Target, an Abi family protein from Enterobacterales: MPTTLYSKPYRTPADLINDLKSKKLEFLDEAEAENTLSQISYYHFKIYLHPLLDPASPGGKHYRKDEYFEYGVELYRFDEKLRVLLFGVIARRLC

Starting nanobody, numbered sequentially along its chain: QVQLQESGGGLVQPGGSLRLSCAASGTLIALSIMGWYRQAPGKERELVASILILGRTIYAESVEGRFTISRDNVKNTLYLQMNSLKPEDTAMYYCRDILTNSWGQGTQVTVSS

Predicted starting complex, target first:
Amino acid sequence: MPTTLYSKPYRTPADLINDLKSKKLEFLDEAEAENTLSQISYYHFKIYLHPLLDPASPGGKHYRKDEYFEYGVELYRFDEKLRVLLFGVIARRLC
Amino acid sequence: QVQLQESGGGLVQPGGSLRLSCAASGTLIALSIMGWYRQAPGKERELVASILILGRTIYAESVEGRFTISRDNVKNTLYLQMNSLKPEDTAMYYCRDILTNSWGQGTQVTVSS
């Protein structure tokens, strides 16, 4: 029995990738992208794709040529490391 | 204002080597995603290599094993070491700060017998 019976309106990682590709975003490794999107909230993640948007596109909703999903992942991971580092510093000072 | 200035291009024989440099100002390349792109006459611009904030590198399949992207964060300079050059590598090579979408003027690489 297919596990997708109930959820066509939900955006699966594959659906998100197809949507992003329709907006001209490129992918170096779609399997890894799918894995990443299964582990994170896309609502929060998508802000890290914002620097890659072409402001001249209609509504600013399409990506510039030569922009890759993996660049957004790098920003997400870098920001995550920064938050962990800062939380550790604050926790030590509060003790 | 971000400024990127490429150098190190030139004419080289097949099998030869060149090292491209990109001196950056107005940005800290250690905190950005940096890339080398190339455009041959009549062709679309393509990614050659990029180096991510945390040091991971990405290469186009056509240059894998022959080219090496690196950076010197003290000198704020991006490099592309190009070995085993082929006529197909002939192009204008551009340095890019991906996060600010800033481009250099390019440096010509010509590989001919």
């Amino acid at each position: 029995m297919p596990t997708t019976l109930y959820s066509k309106p939900y955006r699966t990682p594959a659906d998100l990738i197809n949507d992003l590709k329709s907006k001209k975003l490129e992918f170096l490794d779609e399997a890894e992208a799918e894995n990443t999107l299964s582990q994170i909230s896309y609502y929060h993640f998508k802000i890290y794709l914002h620097p890659l948007l072409d402001p001249a596109s209609p509504g600013g909703k399409h990506y510039r040529k030569d922009e890759y999903f993996e660049y957004g992942v790098e920003l997400y991971r870098f920001d995550e490391k920064l938050r962990v580092l800062l939380f550790g510093v604050i926790a030590r000072r509060l003790c | 204002q971000v400024q990127l200035q490429e150098s190190g291009g030139g004419l080289v024989q097949p099998g030869g080597s060149l090292r491209l440099s990109c001196a950056a100002s107005g940005t800290l390349i250690a905190l950005s995603i940096m890339g080398w792109y190339r455009q041959a006459p009549g062709k679309e611009r393509e990614l050659v290599a990029s180096i991510l904030i945390l040091g991971r590198t990405i290469y186009a399949e056509s240059v894998e094993g022959r080219f090496t992207i690196s950076r010197d964060n003290v000198k704020n300079t991006l490099y592309l070491q190009m070995n085993s050059l082929k006529p197909e590598d002939t192009a204008m090579y551009y340095c890019r700060d991906i996060l600010t979408n800033s481009w250099g003027q390019g440096t010509q690489v010509t590989v001919s017998s």

Every structure and every effect on binding described here comes from computation, not experiment.

## Trial 1: S50Y

With S50Y in CDR2, the nanobody is predicted to bind far worse than the starting design, which remains the template for further mutations. The serine sits against target Y71, whereas the mutant cannot be placed reliably on the target. Probably there is no room for a second ring here.

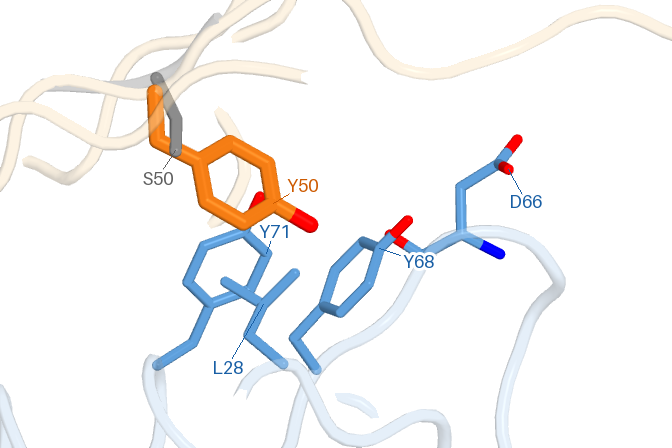
S50Y laid onto the template's pose near target L28, D66, Y68 and Y71, with the old side chain gray, the new one orange and target residues blue. These views use one predicted model apiece and draw its polar contacts as dashes; the description keeps to bonds found in a majority of the models.

## Trial 2: I33S

The CDR1 mutant I33S is predicted to bind better and becomes the template. Isoleucine touches target Y71 and E74, while serine makes no lasting contact. The framework trades contacts too: binder Y37 and E44 let go of target D66 and K65, and binder L47 gains a backbone hydrogen bond to D66. Binder L54 also reaches target R77. Removing bulk may let the nanobody settle differently against the helix.

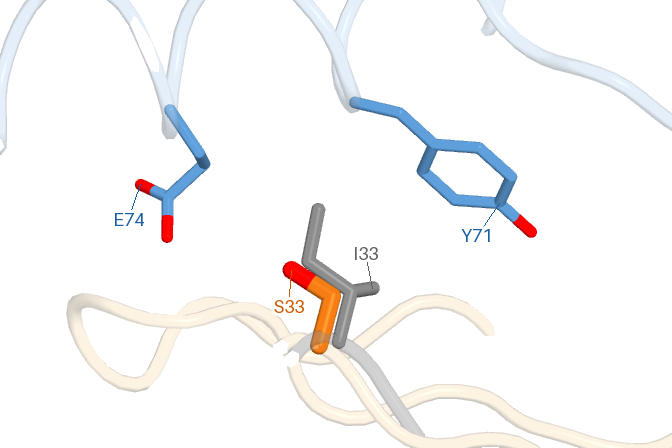
I33S beside target Y71 and E74.

## Trial 3: R56W

R56W, in CDR2, gives a design predicted to bind far worse. The arginine forms a salt bridge with target E32, which tryptophan cannot replace. The mutant has no dependable pose, so either lost charge or added bulk could be responsible.

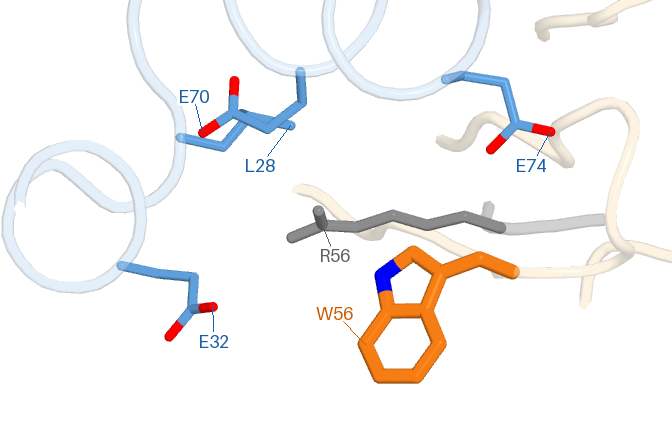
R56W with target L28, E32, E70 and E74.

## Trial 4: L52K + I58D + N101T

Together, L52K + I58D in CDR2 and N101T in CDR3 yield a nanobody predicted to bind far worse. In the template, binder L52 lies on target E70, Y71 and E74, binder I58 on target L28 and Y71, and binder N101 only grazes target R64. Putting charges at two hydrophobic contacts is a plausible cause, but the new pose is uncertain and the effects cannot be separated.

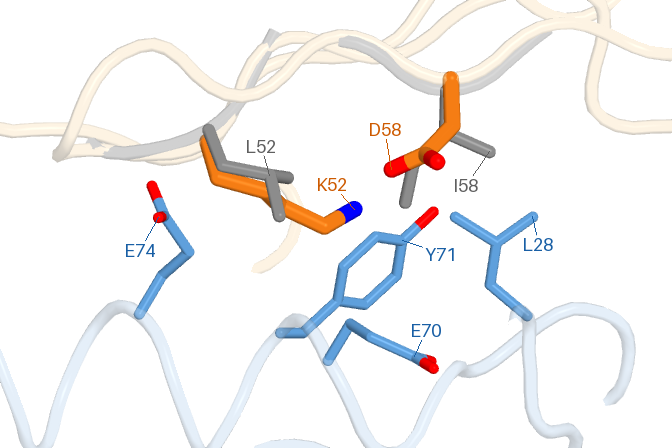
L52K and I58D laid onto the template's pose near target L28, E70, Y71 and E74.

## Trial 5: L52R + I53V + R96H

The combination L52R + I53V + R96H is predicted to bind far worse. Besides replacing L52, it shortens binder I53, which rests on target E74 and F78, and removes the CDR3 arginine that pairs with target E67. No convincing complex emerges to show which loss matters most.

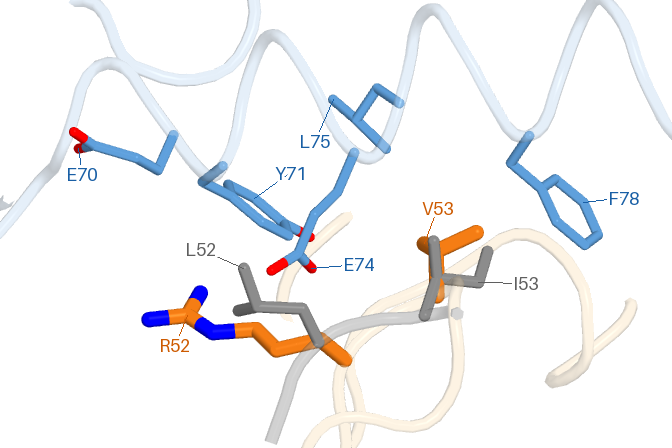
L52R and I53V with target E70, Y71, E74, L75 and F78.

## Trial 6: I53W

Carrying I53W in CDR2, the design is predicted to bind far worse. Tryptophan still reaches target F78 but loses isoleucine's packing and backbone hydrogen bond with target E74. Binder S50 no longer rests on target Y71, and the framework reverts toward its starting contacts. The large ring seems to push the loop out of position.

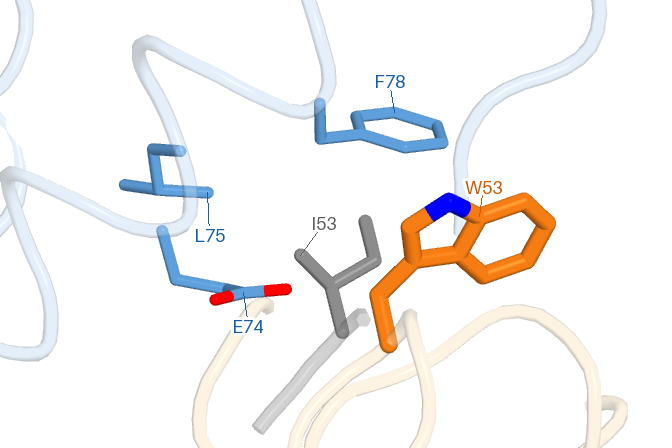
I53W beside target E74, L75 and F78.

## Trial 7: L54V

L54V shortens the next CDR2 residue, and this mutant is predicted to bind worse. The backbone hydrogen bond to target E74 survives, but leucine's packing across target E74, R77, F78 and K81 disappears, and binder I53 leaves F78. Valine is probably too short to span that stretch.

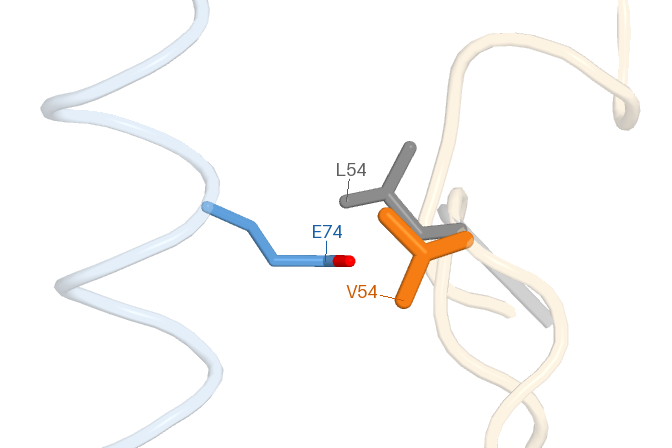
L54V near target E74, with the old binder laid onto the new pose.

## Trial 8: S50Y

On the template carrying I33S, the S50Y mutant is again predicted to bind far worse. Here binder S50 both touches and hydrogen-bonds to target Y71, and tyrosine leaves the complex unresolved. Shrinking binder residue 33 apparently makes no room for a ring at 50.

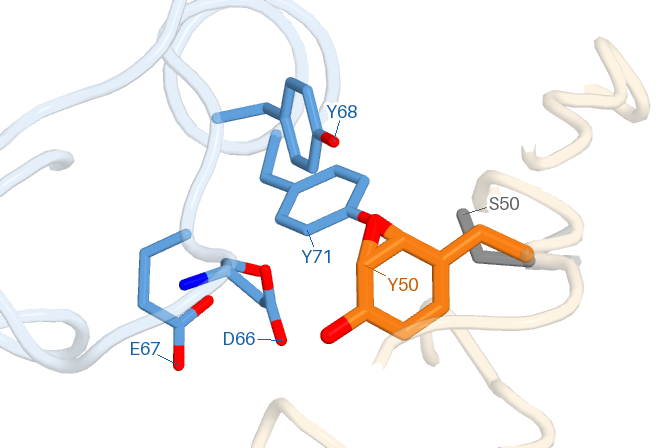
S50Y with target D66, E67, Y68 and Y71.

## Trial 9: L54H + R96K + N101Y

With L54H + R96K + N101Y across CDR2 and CDR3, the nanobody is predicted to bind far worse. Histidine replaces the leucine lying along the target helix, lysine keeps the charge but alters the geometry offered to target E67, and tyrosine adds bulk near target R64. Without a trustworthy pose, none can be singled out.

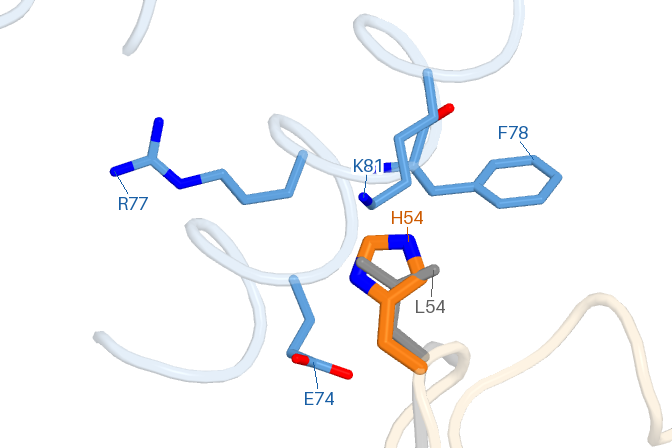
L54H laid onto the template's pose near target E74, R77, F78 and K81.

## Trial 10: I98T

The CDR3 mutant I98T is predicted to bind worse. Threonine still touches target Y71, but the surroundings rearrange: binder S33 and Y37 gain contacts with that tyrosine, while binder S50 and L47 lose their hydrogen bonds to target Y71 and D66, respectively. The larger, nonpolar isoleucine probably suits the ring better.

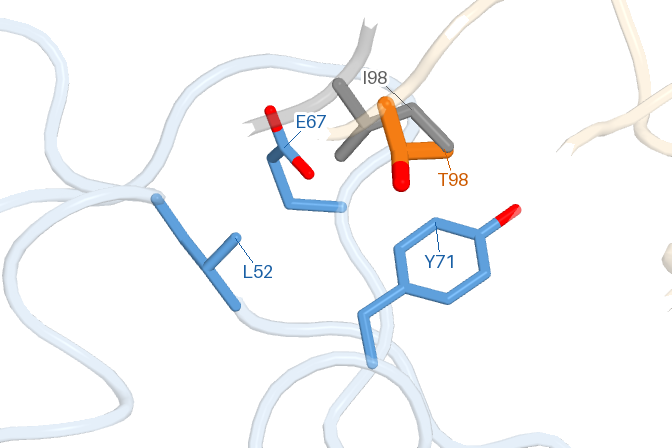
I98T with the target's L52, E67 and Y71.

## Trial 11: S33P

S33P produces a design predicted to bind better, and it is carried forward as the template. Proline restores the contact between this CDR1 position and target Y71. Binder I53 gains target L75 and binder L99 gains target P51, although binder I58 leaves Y71. A compact ring may supply packing without isoleucine's bulk, and may also stiffen the loop.

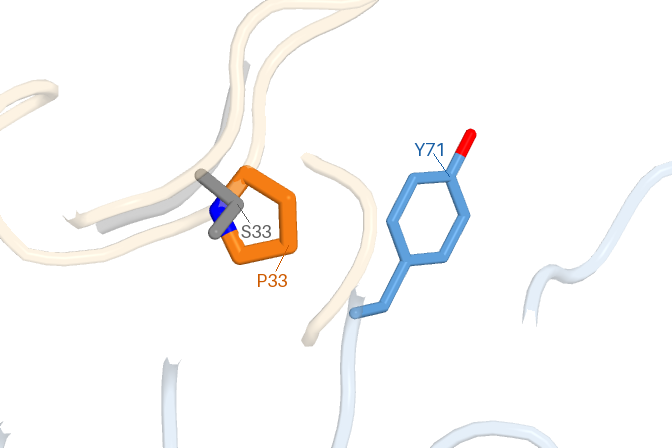
S33P beside target Y71.

## Trial 12: N101L

After N101L in CDR3, the nanobody is predicted to bind far worse. Both side chains lie against target R64, but contacts vanish elsewhere: binder R45, L54 and L99 lose their links to target K65, F78 and P51, respectively. A polar amide may be the better neighbour for arginine, though the local contacts do not explain so large a drop.

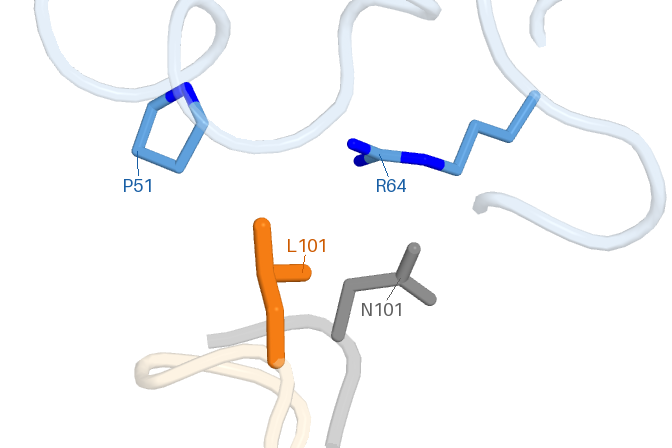
N101L with target P51 and R64.

## Trial 13: L52W

The L52W mutant is predicted to bind far worse. Leucine at this CDR2 position nestles among target E70, Y71 and E74, and with tryptophan no clear binding arrangement is found. The site probably requires a shape that the broad indole cannot match.

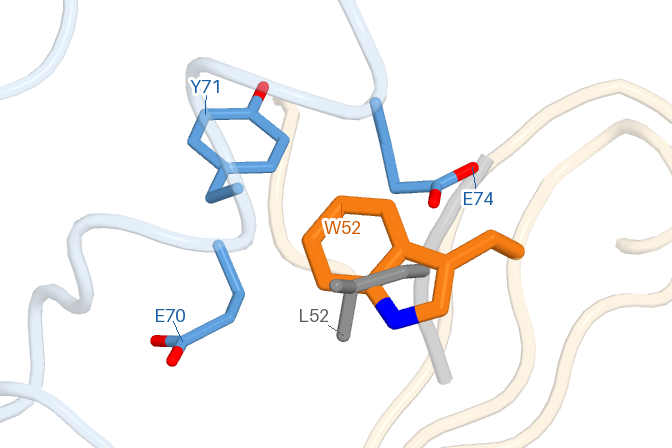
L52W among target E70, Y71 and E74.

## Trial 14: S50Q + I53F + I58V

Three CDR2 mutations, S50Q + I53F + I58V, give a design predicted to bind far worse. They enlarge the serine at target Y71, put a ring where isoleucine meets target E74, L75 and F78, and trim the side chain touching target L28 and Y68. Crowding would fit the earlier results at binder positions 50 and 53, but the pose is too uncertain to tell.

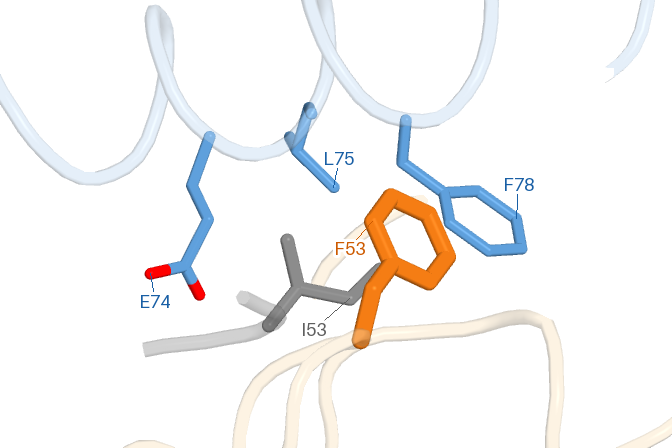
I53F beside target E74, L75 and F78.

## Trial 15: L31F

With L31F in CDR1, the design is predicted to bind about as well as the template, which is kept. Phenylalanine rests on target F78 just as leucine does, while binder I53 loses its packing on target E74. An aromatic partner for F78 brings no evident advantage here.

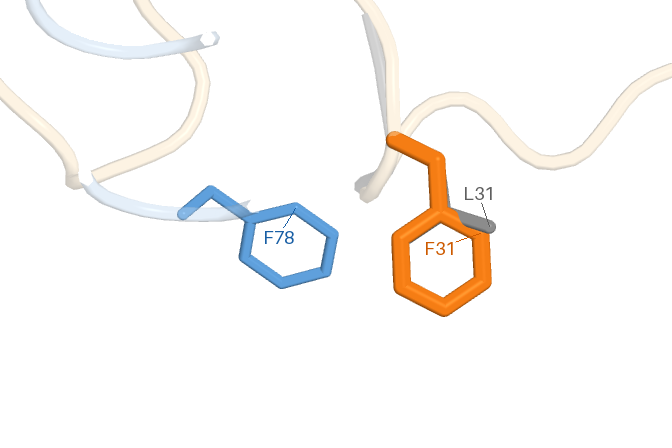
L31F beside target F78.

## Trial 16: L52I

L52I exchanges leucine for its isomer, and the mutant is predicted to bind far worse. The template's fit against target E70, Y71 and E74 gives way to an ill-defined complex. Since size and hydrophobicity hardly change, the position seems to depend on leucine's particular shape, or on its backbone preferences.

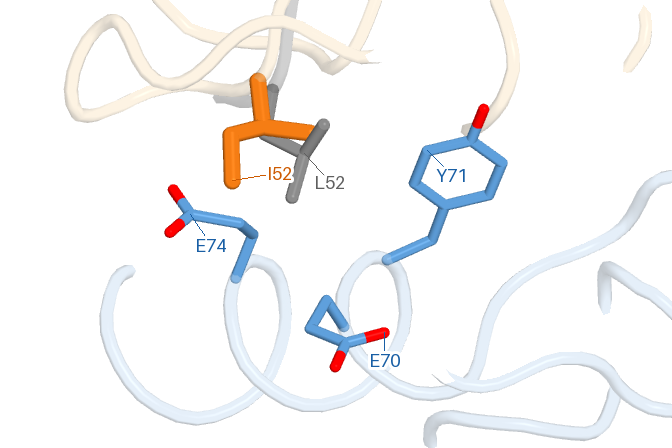
L52I among target E70, Y71 and E74.

## Trial 17: P33K + S50G + L52F

The triple mutant P33K + S50G + L52F is predicted to bind far worse. All three original residues touch target Y71. Lysine adds length and charge, glycine removes a hydrogen-bonding hydroxyl, and phenylalanine reshapes a sensitive position. Any of these could explain why the nanobody finds no definite seat.

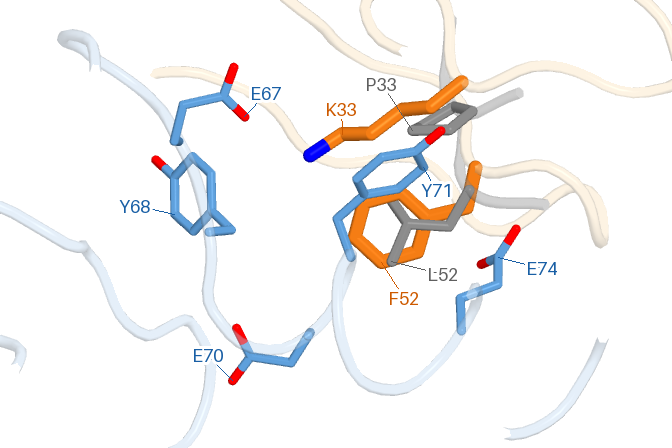
L52F and P33K with target E67, Y68, E70, Y71 and E74.

## Trial 18: L31D + I53T + L99R

L31D + I53T + L99R places one mutation in each CDR, and the result is predicted to bind better, becoming the template. Binder D31 keeps leucine's contact with target F78 and adds a salt bridge to target K81. Binder T53 gives up target L75 and F78 but adds a side-chain hydrogen bond to target E74 alongside the backbone one. Binder R99 leaves target P51, keeps L75 and picks up F78.

Elsewhere, binder P33 gains target E74, binder L54 loses it, and binder R45 loses its backbone hydrogen bond to target K65. The new polar pairings plausibly outweigh these losses, but the gain belongs to the three mutations as a set.

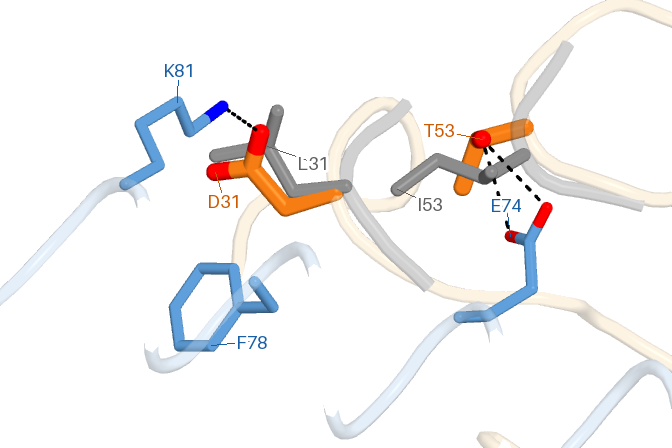
I53T and L31D near target E74, F78 and K81, with the old binder laid onto the new pose.

## Trial 19: P33H

With P33H in CDR1, the nanobody is predicted to bind far worse, so proline stays. Proline tucks against target Y71 and E74, while the histidine mutant cannot be positioned with confidence. The larger ring probably crowds this spot, and the loop may also lose rigidity.

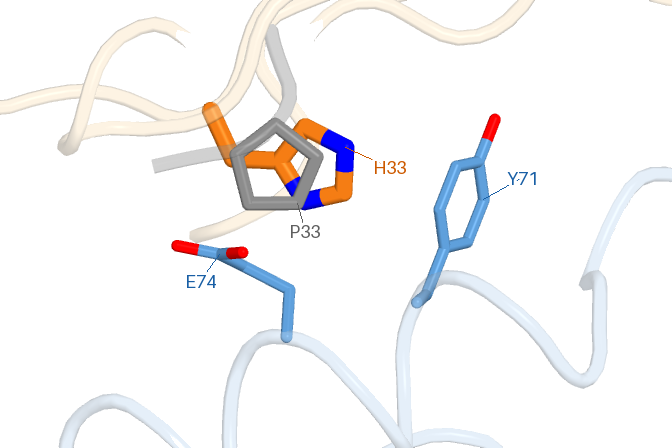
P33H beside target Y71 and E74.

## What this target wants

The best design is the template from trial 18. It differs from the start by L31D + I33P + I53T + L99R and is predicted to bind far better, with a confidently modelled interface.

Final sequence: QVQLQESGGGLVQPGGSLRLSCAASGTLIADSPMGWYRQAPGKERELVASILTLGRTIYAESVEGRFTISRDNVKNTLYLQMNSLKPEDTAMYYCRDIRTNSWGQGTQVTVSS

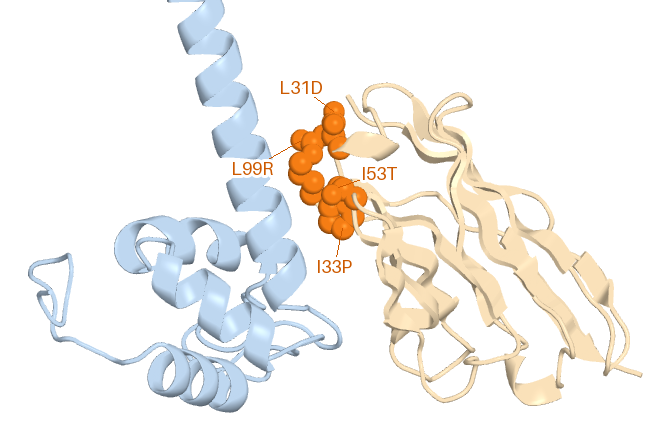
The final complex, with the target pale blue, the binder pale orange and side chains that differ from the start as orange spheres.

The predictions favor a close fit around target Y71 and E74. On the binder, that means a compact residue at 33, with proline the best tried, a small hydrogen-bonding serine at 50, leucine at 52 and a nonpolar isoleucine at 98. Further along the helix, they favor binder D31, T53 and R99 together, which pair with target K81, hydrogen-bond to target E74 and cover target L75 and F78.

At the edges, the favored design keeps binder R56 and R96 for salt bridges to target E32 and E67, and hydrophobic binder I58 and L47 against target L28 and Y68, although of these only R56 is mutated alone. Leucine at binder position 54 and asparagine at 101 outperform their single replacements, even though neither makes a steady contact in the final complex.

The predictions argue against aromatic bulk at binder positions 33, 50, 52, 53 and 56, and against assuming that a conservative swap is safe, since even L52I is predicted to weaken binding greatly.